The target, a tail assembly chaperone, had this sequence: MAAASAKKNDATGTPTPVEFNGETYTVPPADDWDIDVLEAIDDQRITHALKALLGEGQYKTFRTHNRKVTALGDFMNAAQEAVKAGNS

The starting design, a 71-residue minibinder, had this one: SREKLRTKTALLTAEMYARFLQAQSKNGAGDPEETEKAKAELRKESEKHLAETTDPEIKRMIKKILSILAS

A model of the two together, with the target as the first chain:
Amino acid sequence: MAAASAKKNDATGTPTPVEFNGETYTVPPADDWDIDVLEAIDDQRITHALKALLGEGQYKTFRTHNRKVTALGDFMNAAQEAVKAGNS
Amino acid sequence: SREKLRTKTALLTAEMYARFLQAQSKNGAGDPEETEKAKAELRKESEKHLAETTDPEIKRMIKKILSILAS
């Protein structure tokens, strides 16, 4: 009976799906961000921040399909738009 | 709150984007016209959001984005 957060209908804190170049990634809600993400952002280490945000599995998938530097910016723009749109 | 959490998530993601755009400008990477257009759009959205919010934490996060874009 300890099902206080067992159902997905507990939508607060649900990761946001981000469609990008044929793959779907998830961006966790801010409360779940690893502190390493925030530290990397402050240090202007963008790839470190993205790796910490997506986690090793998703980042490996991202790097497999997206080898150009411009994809980093395009992904971050798509991610911030998806988070805003997913909450309308 | 749920709304605040979504807002913080969007703002942290936008902060990452702002850092990328500023680095692109400083290094002369990419198409400079497209980079400056993206920075201007993010700045305009951020200024609108700043005017609409009363939460001091959210204001601080928006001001950080604006500071990055201005640097």

The binder laid its first helix across a mostly helical site. Binder Leu12, Met16 and Phe20 covered a hydrophobic surface that included target Trp33, Leu38, Ile41, Leu50, Leu72 and Met76. Toward one end, binder Leu5 and Thr9 met target Pro29 and Ala30, while Glu45, from the binder's second helix, paired with target Lys84.

All structures were computed rather than measured, and each change's effect was inferred from the predicted interface. Each mutant was built on, and compared with, the best design so far, called the current lead.

The first mutant carried p.Ala51Gly, which seemed not to matter for predicted binding. Neither residue at this position in the binder's second helix made a lasting contact with the target, so the missing methyl group probably had little role there. The starting design remained the current lead.

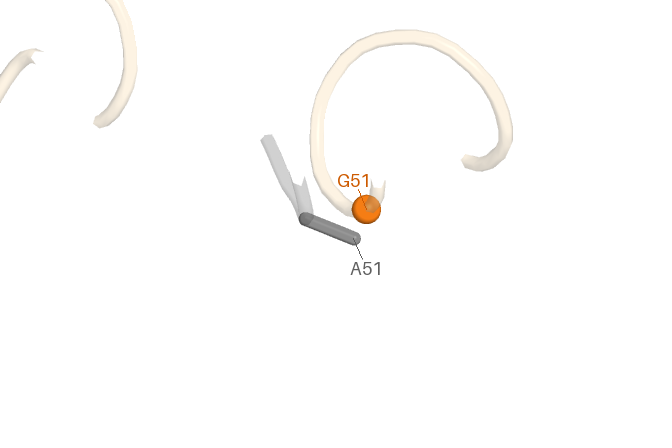
The site of p.Ala51Gly, with the old side chain in gray and the new residue in orange; target residues, blue in close-ups, were too distant to draw. Only one of the repeated predictions is pictured each time, with dashes for its possible hydrogen bonds; the discussion ignores those that don't recur across predictions.

The binding prediction for p.Arg19Tyr was essentially no change. In the first helix, arginine had rested against target Gln44, and the tyrosine ring additionally reached target Ile41 and Ile46. The broader hydrophobic contact brought no clear advantage, and the mutant was set aside.

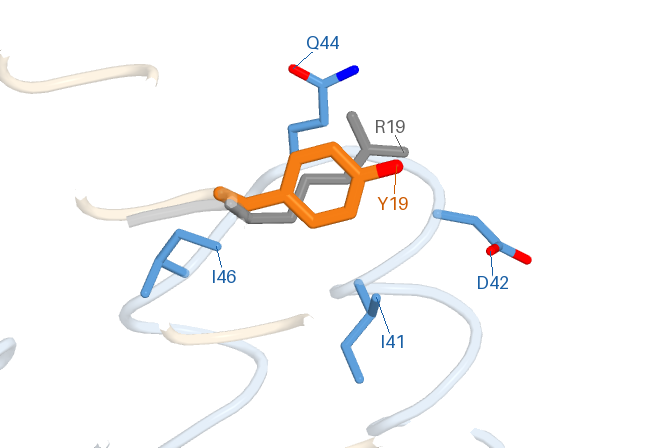
The change p.Arg19Tyr beside target Ile41, Asp42, Gln44 and Ile46.

Pairing p.Thr7Asp with p.Arg19Tyr placed the next mutant above the current lead in predicted binding. Binder Tyr19 touched the same target residues as before, while position 7, also in the first helix, had no stable target contact as threonine or aspartate. Since tyrosine alone had been neutral, Asp7 apparently made the difference, by itself or in combination, although the contacts did not show how. Both changes were carried forward.

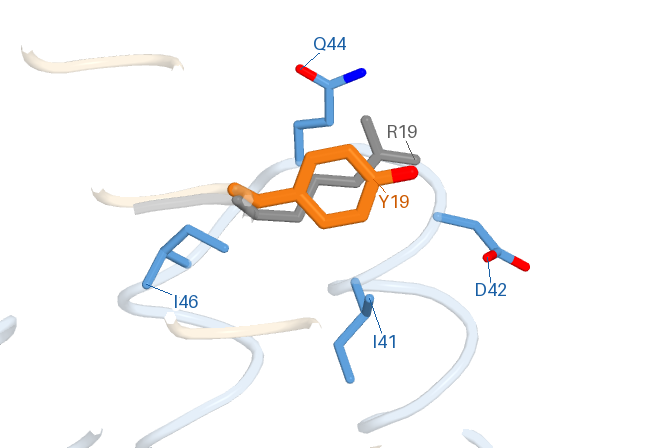
The change p.Arg19Tyr in the double mutant, with target Ile41, Asp42, Gln44 and Ile46.

According to the prediction, p.Ala14Leu would make binding much weaker. Alanine had only grazed target Gln80, whereas leucine pressed against it, and binder Phe20 lost contact with target Met76. The extra bulk may have kept the first helix from seating fully. Alanine was retained.

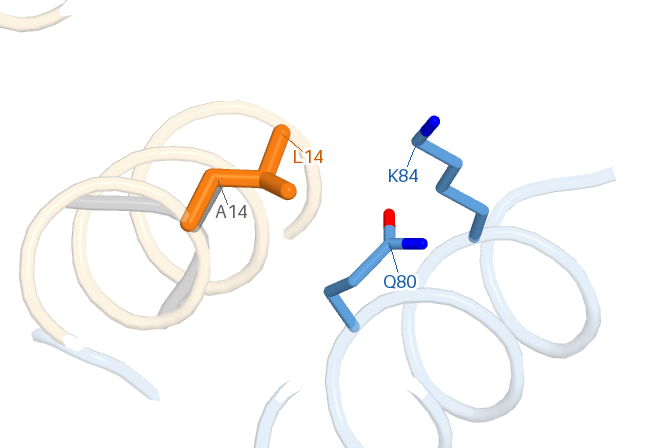
The change p.Ala14Leu near target Gln80 and Lys84.

The change p.Thr9Phe was expected to weaken the complex greatly. Threonine had nestled among target Pro29, Trp33 and Val83 and hydrogen-bonded to the backbone of target Ala30. With phenylalanine, the binder could not be placed reliably, so its new contacts were unknown. A large ring without a hydroxyl probably suited neither the space nor the polar backbone nearby, and Thr9 stayed.

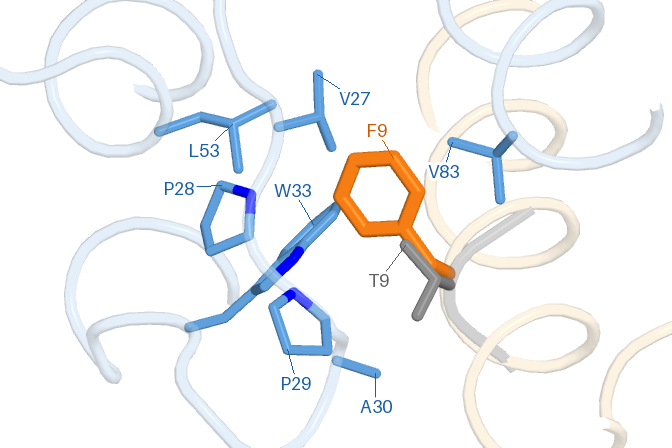
The change p.Thr9Phe laid onto the earlier design's pose, among target Pro29, Ala30, Trp33 and Val83.

Placed in the current lead, p.Arg6Gln shifted predicted binding unfavorably. Near the start of the first helix, arginine had lain against target Val83 and Asn87. Glutamine kept the latter and hydrogen-bonded to the backbone of target Gly86, but no longer reached Val83, and binder Arg2 parted from target Thr12. The new bond apparently did not repay the lost packing, and the change was dropped.

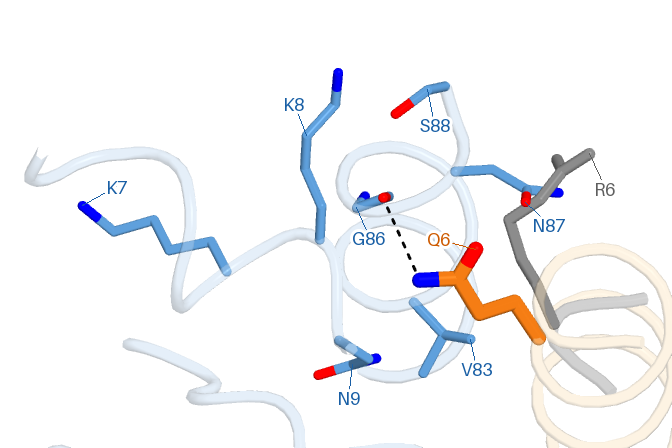
The change p.Arg6Gln with target Val83, Gly86, Asn87 and their neighbors.

At the same position, p.Arg6Leu seemed to hurt modelled binding badly. Leucine merely brushed target Val83 and Gly86 and gave up target Asn87, while binder Arg2 again left target Thr12. A shorter, branched, nonpolar side chain seemed a poor match for the place where this target helix ran into a loop. It was not kept.

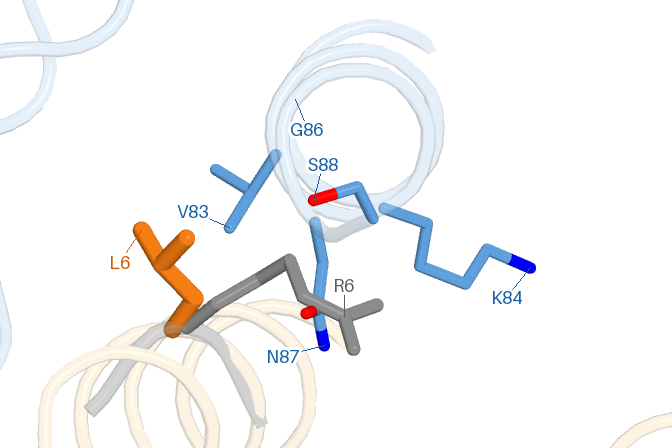
The change p.Arg6Leu beside target Val83, Lys84, Gly86 and Asn87.

The computed verdict on p.Arg6Lys was a loss. Lysine preserved the positive charge, but a backbone hydrogen bond to target Asn87 replaced arginine's packing, and contacts shifted along the helix, with binder Ala10 also leaving target Val83. Charge alone therefore seemed insufficient, and arginine, perhaps favored for its reach and flat guanidinium group, remained.

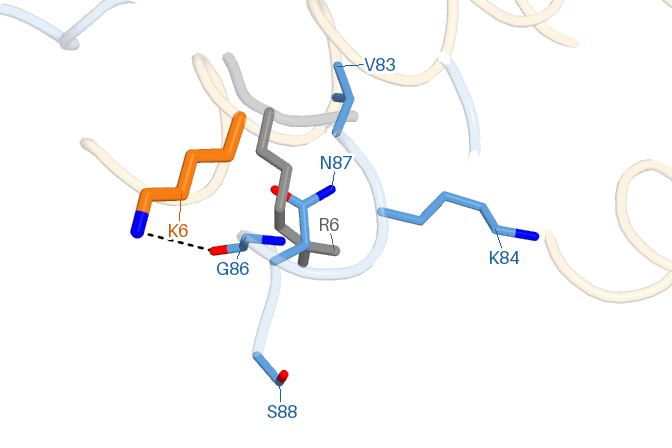
The change p.Arg6Lys near target Val83, Lys84, Gly86 and Asn87.

The mutant combining p.Arg2Ala and p.Leu5Val fell below the current lead in predicted binding. Alanine scarcely reached target Thr12, which arginine had leaned on. Valine held target Pro29 but lacked leucine's contacts with target Ala30 and Asp31, and binder Thr9 lost its own contact with Pro29. Shorter side chains probably loosened this end of the helix, though neither change could be blamed separately. Both were discarded.

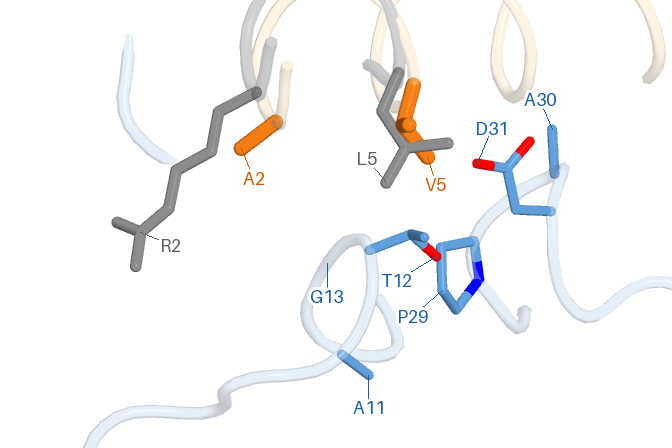
The changes p.Arg2Ala and p.Leu5Val with target Thr12, Pro29, Ala30 and Asp31.

As modelled, p.Tyr17Met would make binding far weaker. The first-helix tyrosine had covered target Gly73, Met76 and Asn77, and methionine no longer reached Gly73. Glycine leaves a shallow hollow on a helix, which a flat ring may have filled better than a flexible chain. Despite a new salt bridge between binder Lys8 and target Asp31, the mutant was not adopted.

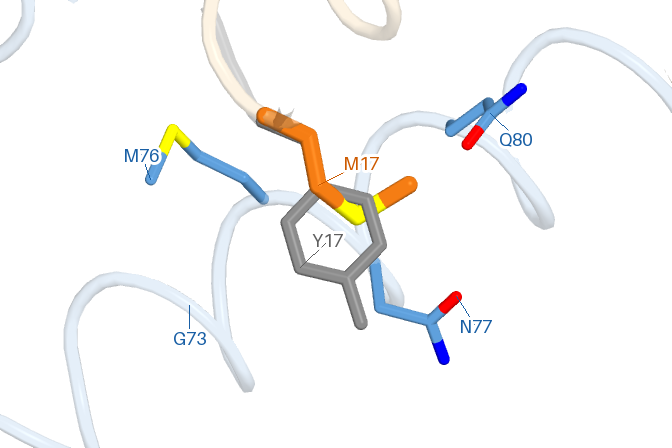
The change p.Tyr17Met against target Gly73, Met76, Asn77 and Gln80.

The change p.Glu45Gln was expected to strengthen the complex. From the second helix, glutamate had formed a salt bridge with target Lys84. Glutamine lay against that lysine and hydrogen-bonded to both it and target Gln80. An amide can donate as well as accept hydrogen bonds and costs less to remove from water than a carboxylate, which may have suited this polar edge. This mutant became the current lead.

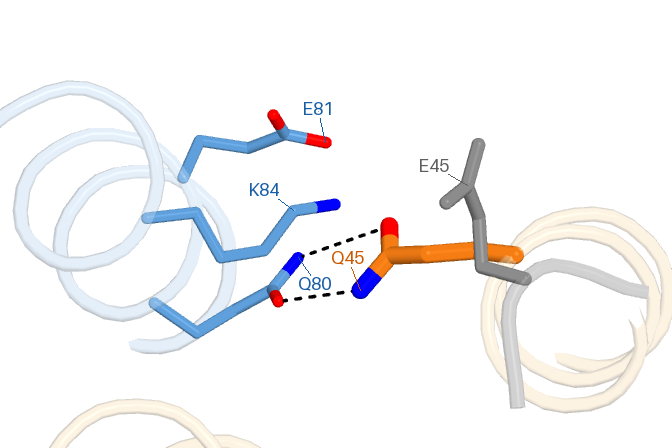
The change p.Glu45Gln beside target Gln80, Glu81 and Lys84.

Introduced together, p.Leu5His and p.Arg6Glu shifted predicted binding sharply for the worse. Histidine kept target Thr12 but lost leucine's hold on target Pro29, Ala30 and Asp31. Glutamate touched target Asn87 instead of Val83 and Gly86, where arginine had rested in the current lead. Either loss of packing could have been responsible, and neither change was kept.

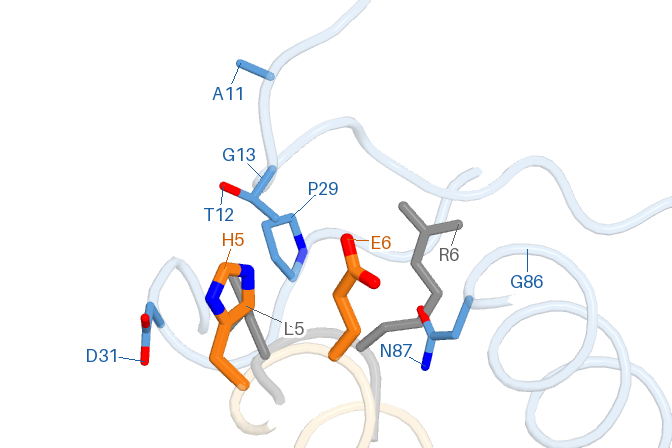
The changes p.Leu5His and p.Arg6Glu with target Thr12, Pro29, Asp31, Gly86 and Asn87.

The pair p.Thr9Tyr and p.Thr13Tyr appeared to damage predicted binding severely. Binder Thr9 had sat by target Ala30 and Trp33, and binder Thr13 against target Ala79 and Gln80, but the mutant yielded no trustworthy arrangement of the complex. This echoed the earlier aromatic change at position 9, so crowding there may have been enough, leaving the effect of Tyr13 unknown. The current lead stood.

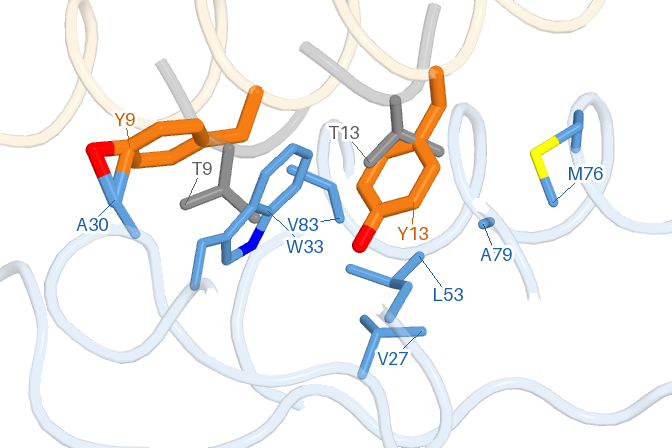
The changes p.Thr9Tyr and p.Thr13Tyr among target Ala30, Trp33, Met76, Ala79 and Val83.

For p.Gln22Arg, the computed binding was about the same. Glutamine, late in the first helix, had hardly met target Gln44, whereas arginine hydrogen-bonded to it, and binder Arg2 gained a salt bridge with target Asp10. Such peripheral polar contacts compete with water, which may explain why they added little. Glutamine was left in place.

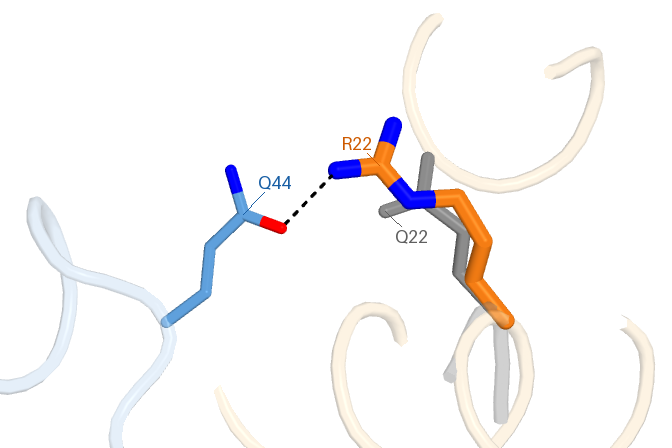
The change p.Gln22Arg next to target Gln44.

The prediction for p.Thr13Ile put it above the current lead. Isoleucine preserved threonine's contacts with target Ala79 and Gln80 and extended to target Trp33 and Met76, although binder Ala14 no longer rested on Gln80. Exchanging a hydroxyl for an ethyl group kept the branched shape and probably filled the hydrophobic center of the site more completely. The change was carried forward.

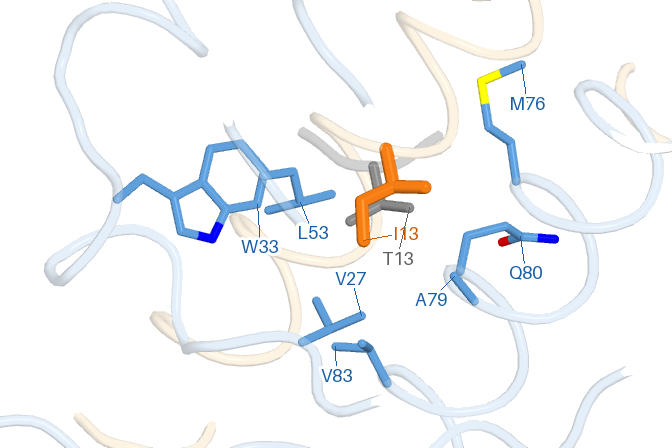
The change p.Thr13Ile among target Trp33, Met76, Ala79 and Gln80.

By the computed comparison, p.Met16Tyr would make binding weaker. From the middle of the first helix, methionine had fitted against target Ile41, Ala49, Leu50 and Met76. Tyrosine kept these, added target Ile46 and hydrogen-bonded to the target backbone at Ile46 and Leu50. However, binder Glu15 lost target Ile41, and binder Tyr19 lost target Ile46. The rigid ring may have gained its contacts at its neighbors' expense, and methionine stayed.

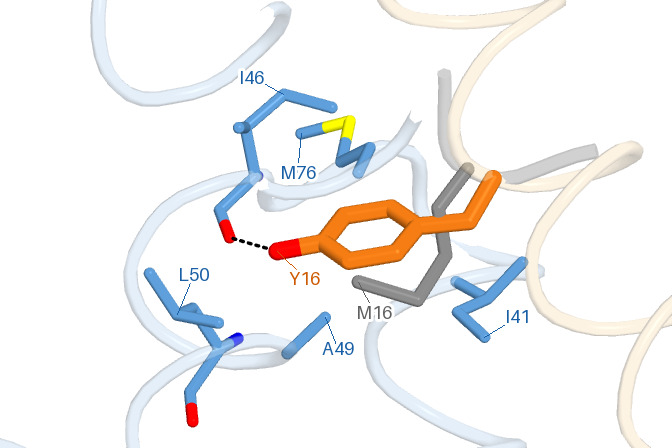
The change p.Met16Tyr with target Ile41, Ile46, Ala49, Leu50 and Met76.

The best design overall carried p.Thr7Asp, p.Thr13Ile, p.Arg19Tyr and p.Glu45Gln. It had a confidently modelled interface and was predicted to bind far better than the starting design. Its sequence was: SREKLRDKTALLIAEMYAYFLQAQSKNGAGDPEETEKAKAELRKQSEKHLAETTDPEIKRMIKKILSILAS

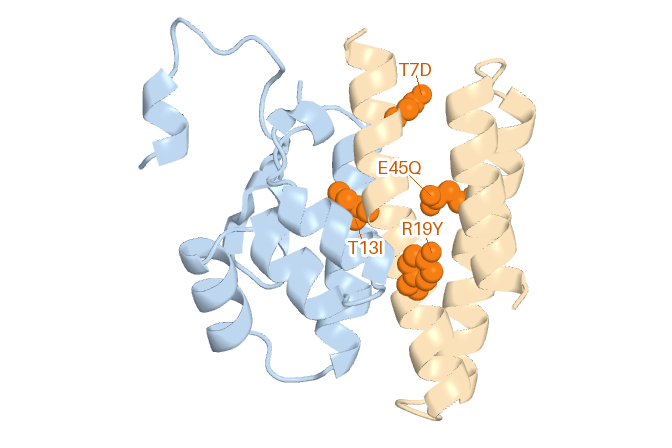
The whole final complex, with the target in pale blue, the binder in pale orange and the side chains that differ from the start as orange spheres.

Against this target, the predictions favored a helix with a closely fitted hydrophobic face. At its center were binder Leu12, a branched, nonpolar Ile13 and a flexible Met16, covering the surface around target Trp33 and Met76. Aromatic binder Tyr17 and Phe20 lay over target Gly73. At the helix's near end, the favored binder residues were Leu5 along target Pro29 to Asp31, a long Arg6 reaching target Val83, and a small Thr9 hydrogen-bonding to the target backbone. At the edges, the predictions preferred a neutral amide at binder position 45, facing target Gln80 and Lys84, and favored binder Tyr19 only when Asp7 accompanied it.

They disfavored aromatic rings at binder position 9, leucine at 14, tyrosine at 16, methionine at 17 and every replacement tried for Arg6. Extra contacts did not guarantee stronger predicted binding, particularly when existing packing was lost along the way.